Biochemist: The target is small ribosomal subunit protein bS6 from Tropheryma whipplei, and the binder is a nanobody, numbered sequentially rather than by an antibody scheme.

The target sequence is: MLGSPLREYELLVSLGSEFEPEAESRVRSLFTPVEPEGVTVKHLDVLGIRKFAYEIKGRNDGVCVVVRFLANAGSIAEIGRQMRLTEDVIRTKLLRVGRK

The starting nanobody is: EVQLVESGGGLVQAGGFLRLSCELRGSDLDLLTMAWFRQAPGKEREFVAGMTLDGDTPEFVKGRFTISRDNAKSTVYLQMSSLKPEDTAIYFCARTDDFIFTYSHRDFDYWGRGTQVTVSS

Computed backbone of the complex, before any changes:
């Protein structure tokens, strides 16, 4: 059984700014396929549009969403696949909560 | 915090092989996208091979270099075979926490100090 222990993570997701009105629903939909596999979204917060420190994919800003969730290691890999399948996601950053 | 430590470089004859190691300290490899880059004197760093969180292993030097990992040791390897003098370079291990990347050196946040590989003719 891969990825047995559940751990808490924080994922910053930046979408194209044109998606700001739908940011919450779009990011939540990226987690829908993995929730049956044991992923539990604890908190999702839309931070709004933020400027990037440098241009990414021809863009200088994006709408930023922070997701706090529980998952095992196998589910993290699947979340990554979901993020790469869509053109909507410009950038992500993953952090494990409480990791030293 | 996050630290990458390369080893395994050295002097080798053309046609030989080496295995480079990159030990990751302060993190878990299952959560990481890792890559090897190299830099020859006077040139830009170039992508050599990578390994995604989901196991995809894109390569620049197809068929001669293989990336692998040992999660129990938090270590990523680069197995180099059929080495040529033009493979002489400093080899760097790199890491990103981003699921989105193009294997440009700009996509990577953490770098080791590098290990020298020298291939004699």
């Amino acid at each position: 059984m891969l990825g047995s222990p559940l751990r808490e993570y924080e994922l910053l997701v930046s979408l194209g700014s044109e998606f700001e009105p739908e940011a919450e629903s779009r990011v939540r939909s990226l987690f829908t396929p993995v929730e049956p596999e044991g992923v539990t979204v604890k908190h999702l917060d839309v931070l709004g549009i933020r400027k990037f420190a440098y241009e990414i994919k021809g863009r200088n800003d994006g709408v930023c969403v922070v997701v706090r969730f529980l998952a095992n290691a196998g589910s993290i890999a699947e979340i990554g696949r979901q993020m790469r399948l869509t053109e909507d996601v410009i950038r992500t950053k993953l952090l494990r909560v409480g990791r030293k | 915090e996050v630290q990458l430590v390369e080893s395994g470089g050295g002097l080798v004859q053309a046609g030989g092989f080496l295995r480079l190691s990159c030990e990751l300290r302060g993190s878990d490899l299952d959560l990481l996208t890792m890559a090897w880059f190299r830099q020859a004197p006077g040139k830009e760093r170039e992508f050599v091979a990578g390994m995604t969180l989901d196991g995809d292993t894109p390569e620049f030097v197809k068929g001669r270099f293989t990336i692998s990992r040992d999660n129990a040791k938090s270590t990523v390897y680069l197995q180099m075979s059929s080495l040529k003098p033009e493979d002489t370079a400093i080899y760097f291990c790199a890491r990103t926490d981003d699921f989105i990347f193009t294997y440009s050196h700009r996509d990577f946040d953490y770098w080791g100090r590098g290990t020298q590989v020298t291939v004699s003719s």

What is the site like?

Structural biologist: It spans a target helix, around I76 to R84, and neighbouring strands carrying Y9, L11 and I90 to L95. Nothing here is measured in a lab: both the structures and the effect of each edit are computed.

Biochemist: What does F99->H do in the binder's CDR3?

Structural biologist: It is predicted to impair binding severely. F99 nestles among target L11, I76, G80, M83 and T92, while the histidine candidate has no reliable placement. This largely nonpolar pocket probably disfavors a polar ring.

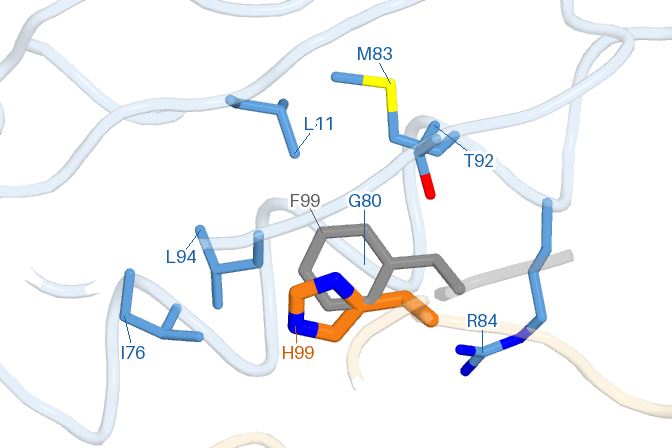
F99->H is overlaid on the earlier pose, with the old side chain gray, the new one orange and target residues, including L11, I76 and M83, blue. The close-ups each come from a single predicted structure, whose polar contacts are dashed; the discussion ignores those that don't recur across predictions.

Biochemist: And G26->E/D28->E/D98->Q/F99->A?

Structural biologist: Predicted binding is greatly diminished, and the pose becomes uncertain. Alanine removes the pocket-filling ring, while other edits may disturb D98's hydrogen bonds to target T92 and D28's salt bridge to target R7. No single edit can be blamed.

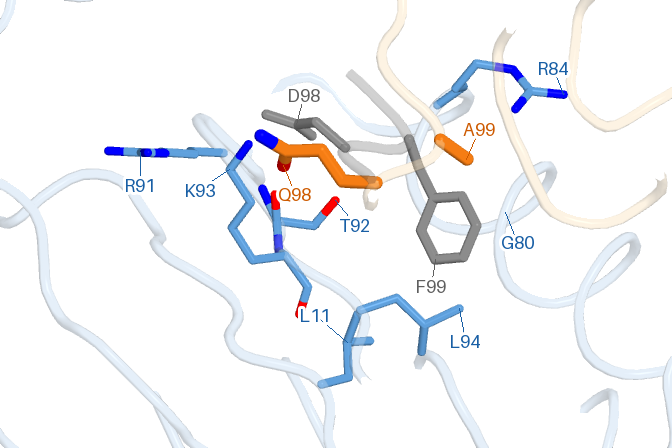
F99->A/D98->Q is overlaid on the earlier pose near target L11, R91 and T92.

Biochemist: What about S27->I in CDR1?

Structural biologist: That is predicted to impair binding. S27 has no consistent target contact and the candidate cannot be placed reliably, so contacts offer no explanation.

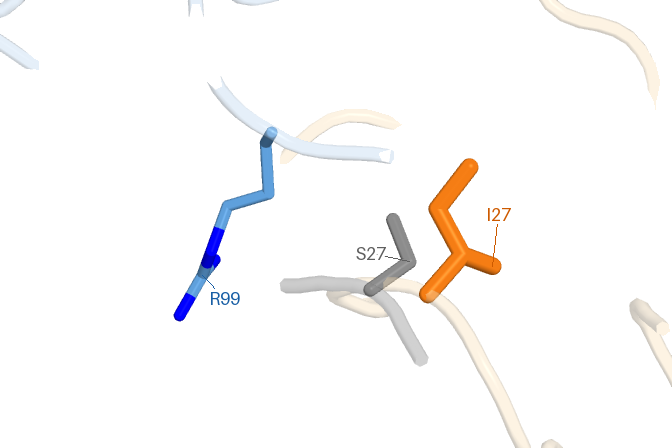
S27->I is shown with target R99.

Biochemist: How does D54->P fare in CDR2?

Structural biologist: It is predicted to diminish binding sharply, leaving no dependable pose. D54 rests against target A77 and pairs with target R84. Proline removes that charge and may also distort the loop.

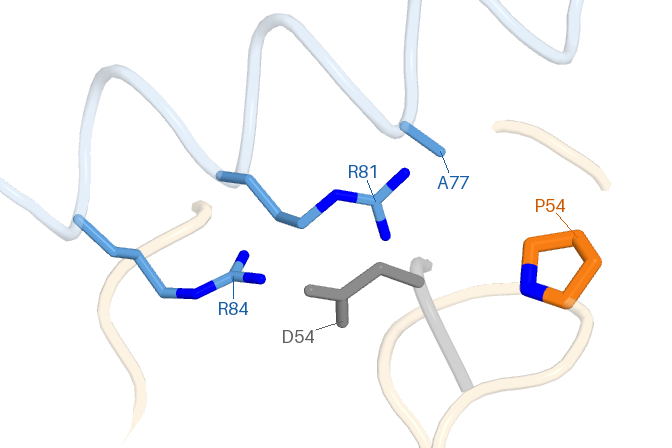
D54->P is overlaid on the earlier pose beside target A77, R81 and R84.

Biochemist: Suppose the candidate carries L31->S/L53->F/F99->Y/I100->R.

Structural biologist: Binding is predicted to be heavily impaired, with the placement unresolved. Originally, L31 meets target Y9, L53 meets target I76, and F99 and I100 share target M83. Adding polarity and bulk at these greasy contacts could be costly, though the effects are inseparable.

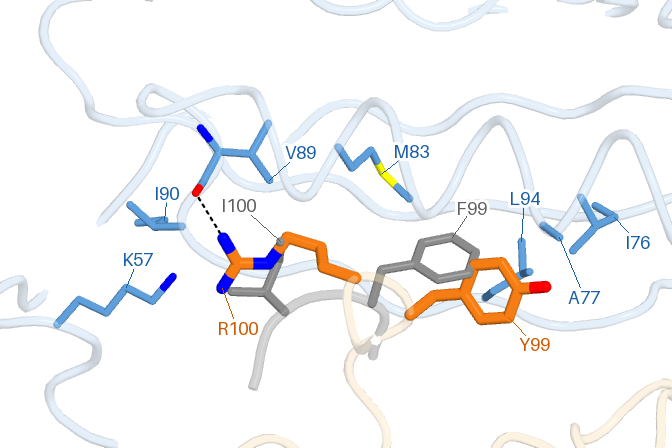
F99->Y/I100->R appears with target residues including I76, M83 and V89.

Biochemist: And L53->V/D97->L/F99->L/I100->L?

Structural biologist: This combination is predicted to improve binding and becomes the current lead. V53 touches target A77 as well as I76. L97 keeps the backbone hydrogen bond to target L94 and adds packing against target K93. L99 sits against target L11, G80 and L94, while L100 retains target M83, R84 and V89.

Elsewhere, binder L29, L32 and D107 gain contacts with target Y9, L94 and Y54, respectively. Aliphatic side chains may fit this surface better, but the credit belongs to the group.

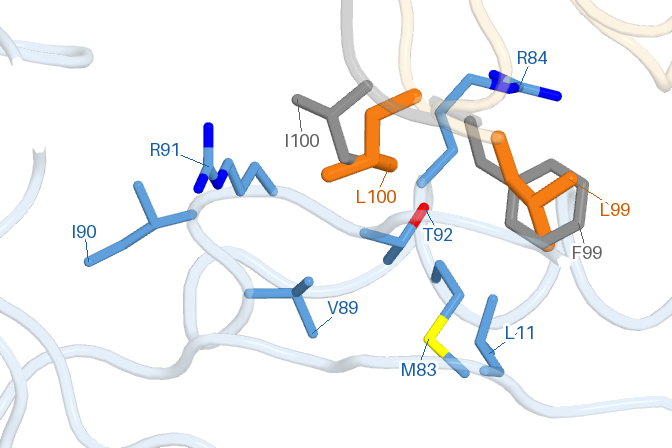
F99->L/I100->L is shown with target residues including L11, M83 and V89.

Biochemist: What happens with F101->M on that lead?

Structural biologist: It is predicted to boost binding, so it carries forward. F101 has no stable target contact, and methionine only grazes target K57. Binder D28 loses a salt bridge to target R99, and binder L100 loses contact with target R91, so the contacts hardly explain the gain.

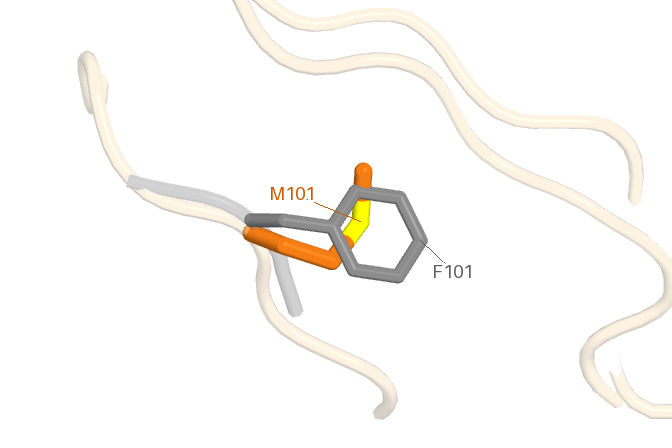
F101->M is shown with no target residue close enough to draw.

Biochemist: How about L29->I/D54->Q/L97->D/L100->R?

Structural biologist: Together they are predicted to impair binding greatly, and no trustworthy pose emerges. Glutamine cannot keep D54's salt bridge to target R84, and arginine brings positive charge to where L100 meets that same residue. Either could hurt, as could altered packing at binder positions 29 and 97.

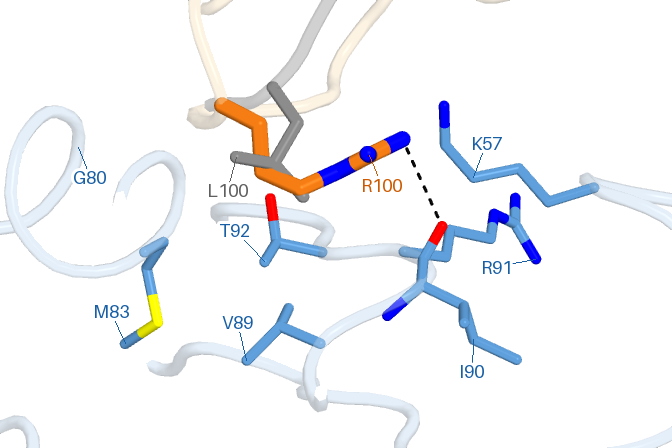
L100->R appears among target residues including M83, V89 and R91.

Biochemist: What does D56->S do in CDR2?

Structural biologist: Predicted binding is about the same, and the current lead stays. Serine still touches target R84 without the salt bridge, suggesting that this charge pair is dispensable.

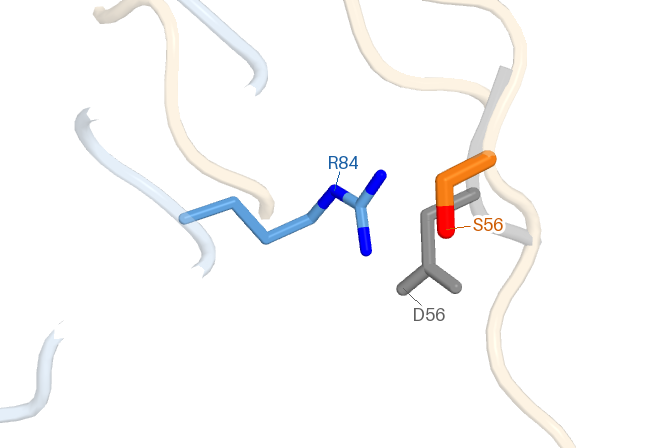
D56->S is shown beside target R84.

Biochemist: And D56->E?

Structural biologist: Little change is predicted, so D56 remains. Glutamate preserves both the packing and the salt bridge with target R84, and its extra reach brings no evident benefit.

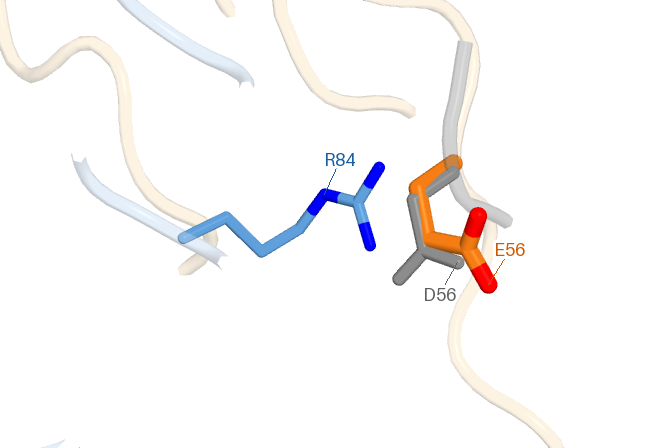
D56->E is shown beside target R84.

Biochemist: Back in CDR3, what about D98->Y?

Structural biologist: It is predicted to diminish binding drastically. D98 lies against target R91 and hydrogen-bonds to target T92, including its backbone. The tyrosine candidate has no reliable pose; its large ring probably cannot reproduce that compact polar arrangement.

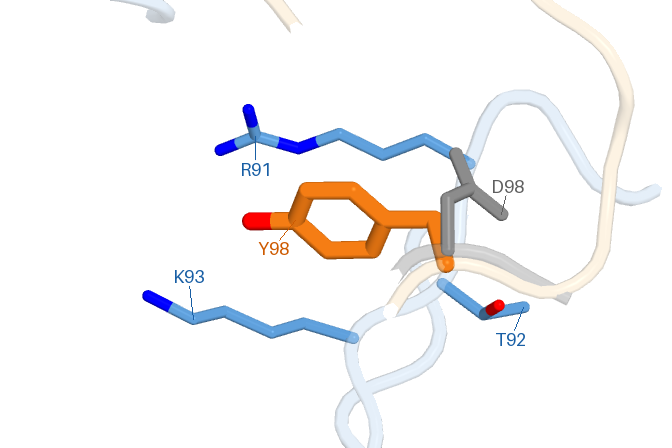
D98->Y is overlaid on the earlier pose near target R91, T92 and K93.

Biochemist: How does V53->P fare?

Structural biologist: Binding is predicted to hold roughly steady, and valine stays. Proline keeps contact with target A77 but loses target I76. Binder D54 also leaves target A77, and binder D56 loses its salt bridge, so this edge seems forgiving.

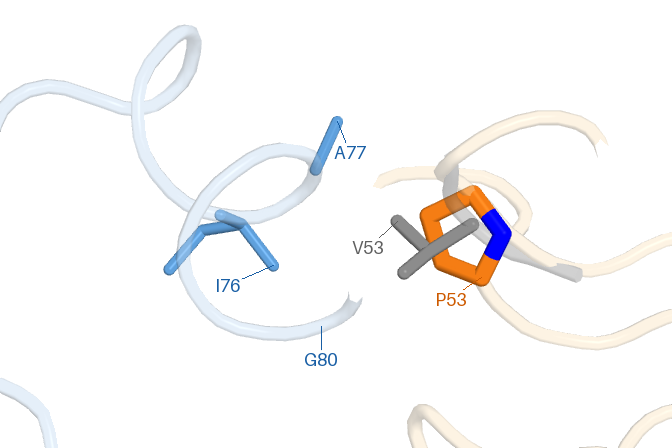
V53->P appears with target I76, A77 and G80.

Biochemist: What about R106->E, further along CDR3?

Structural biologist: The charge reversal is predicted to impair binding strongly. R106 leans on target Y54 and hydrogen-bonds to it through the binder backbone, whereas glutamate makes no lasting contact. The pose shifts: binder L99 gains target M83, but binder L32 loses target L94 and the D56 salt bridge breaks. R106 may help orient the nanobody.

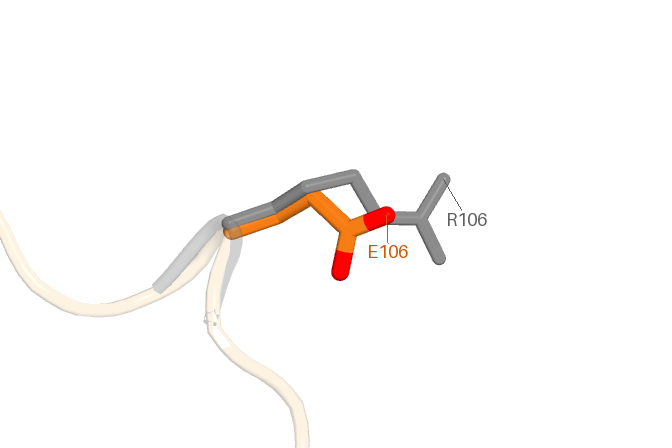
R106->E is shown with the old binder overlaid on the new pose and no target residue close enough to draw.

Biochemist: And M101->Q?

Structural biologist: Predicted binding is greatly diminished. The faint contact with target K57 disappears, and binder L100 regains target R91. Such small changes do not account for the loss.

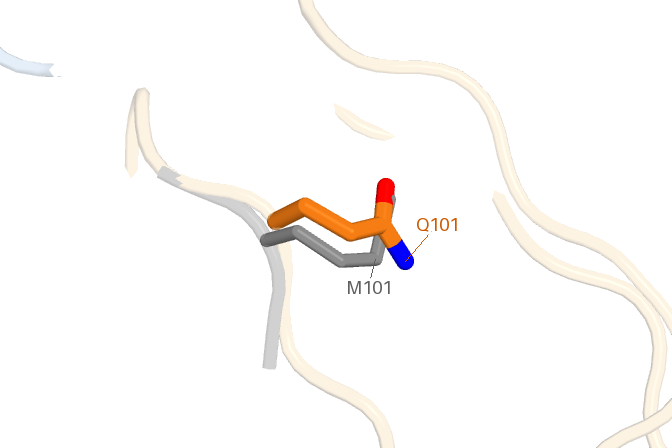
M101->Q is shown with no target residue near enough to include.

Biochemist: What does L29->I do alone?

Structural biologist: It leaves predicted binding essentially unchanged and is not kept. The side chain trades target Y9 for target L94, L95 and R96. That suggests the earlier candidate containing it suffers mainly from its other edits.

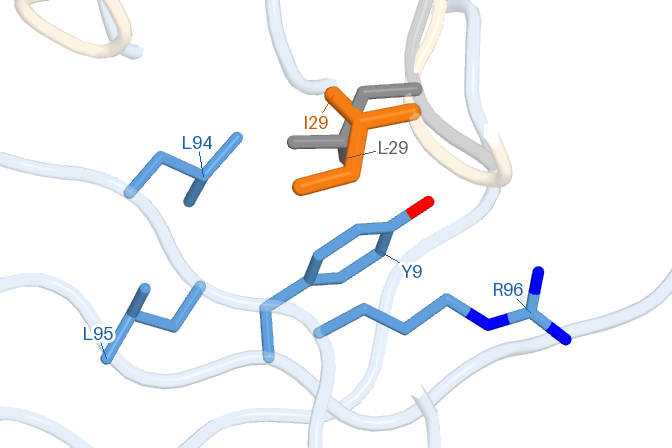
L29->I appears with target Y9, L94, L95 and R96.

Biochemist: How about L100->F?

Structural biologist: That is predicted to impair binding severely. Phenylalanine keeps target M83, R84 and V89 and adds target I90, so lost contacts are not the explanation. A rigid ring may simply fit less well.

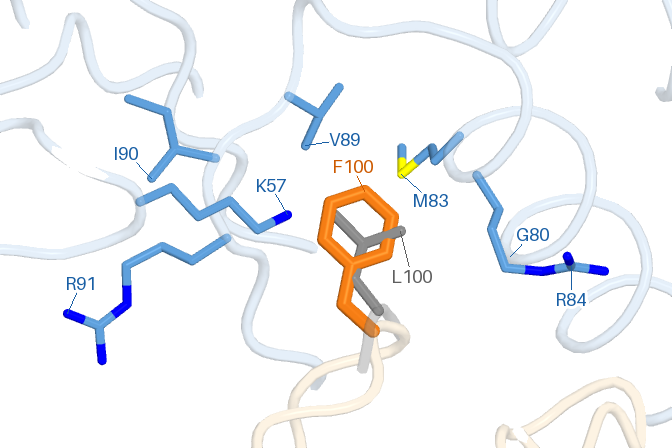
L100->F is shown with target residues including M83, R84, V89 and I90.

Biochemist: And L32->V in CDR1?

Structural biologist: It is predicted to improve binding, making this candidate the current lead. Valine gives up leucine's contact with target L94, but neighbouring binder L31 now reaches target Y9, I76 and L94. The smaller residue may let L31 settle in. Binder D56 also loses its salt bridge to target R84.

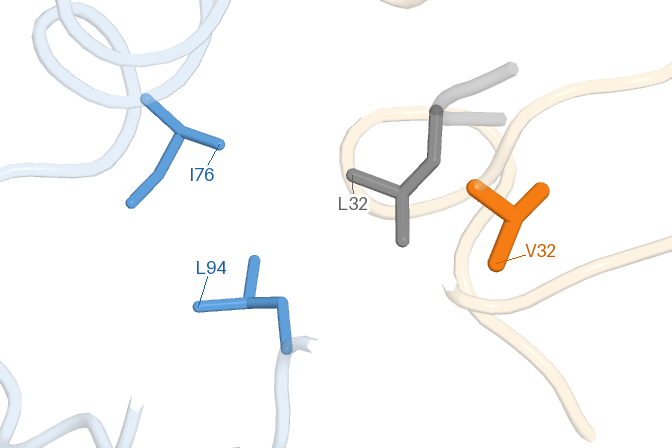
L32->V appears with target I76 and L94.

Biochemist: What happens with L31->Q/V53->L/L97->Y/D107->N?

Structural biologist: The set is predicted to diminish binding sharply, with no dependable placement. Glutamine makes L31's hydrophobic contact polar, and asparagine may alter D107's hydrogen bond to target Y54. The other edits add bulk beside target I76 and K93. Their separate costs are unknown.

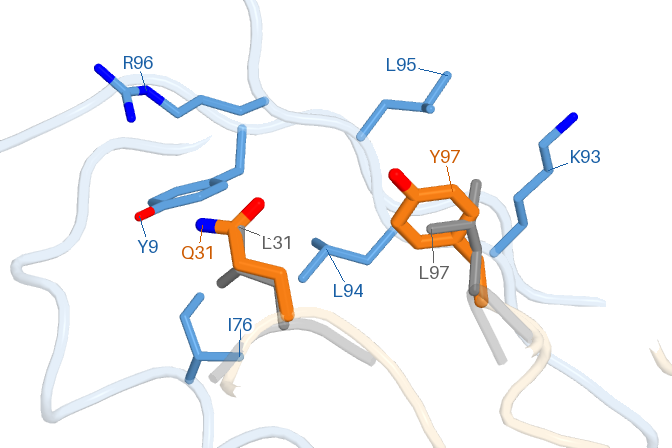
L31->Q/L97->Y is overlaid on the earlier pose near target Y9, I76, K93 and L94.

Biochemist: Which design comes out best overall?

Structural biologist: The one carrying L32->V/L53->V/D97->L/F99->L/I100->L/F101->M. It is predicted to bind far better than the start, with a confidently modelled interface.

Its sequence is: EVQLVESGGGLVQAGGFLRLSCELRGSDLDLVTMAWFRQAPGKEREFVAGMTVDGDTPEFVKGRFTISRDNAKSTVYLQMSSLKPEDTAIYFCARTLDLLMTYSHRDFDYWGRGTQVTVSS

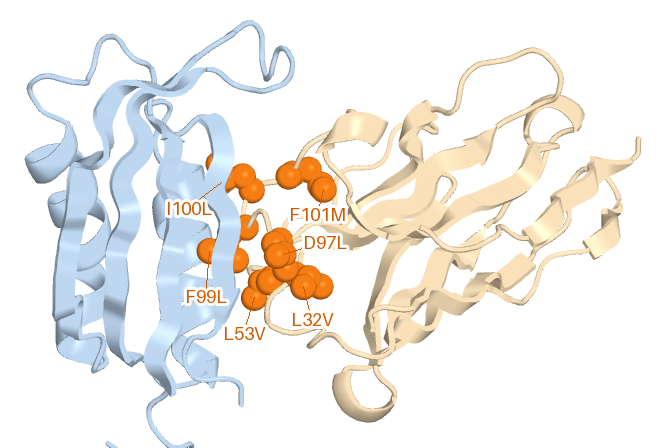
The final complex shows the target in pale blue, the binder in pale orange and side chains that differ from the start as orange spheres.

Biochemist: So what does this target want from a binder?

Structural biologist: The predictions favor a CDR3 lying along the target strand, with backbone hydrogen bonds from binder L97 and L99 to target L94 and T92. Between them, the compact, polar D98 also engages target T92. Leucines at binder positions 99 and 100 cover the nonpolar surface between strand and helix, although their benefit appears only within a group of edits.

Around that core, they favor hydrophobic L31 against target Y9, I76 and L94, with the smaller V32 beside it, acidic D54 facing target R84, and R106 and D107 against target Y54. Methionine is preferred at binder position 101 for unclear reasons, while positions 29, 53 and 56 tolerate some variation.

In the binder, the predictions argue against histidine at 99, aromatic bulk at 98 or 100, proline at 54, glutamate at 106, glutamine at 101 and isoleucine at 27.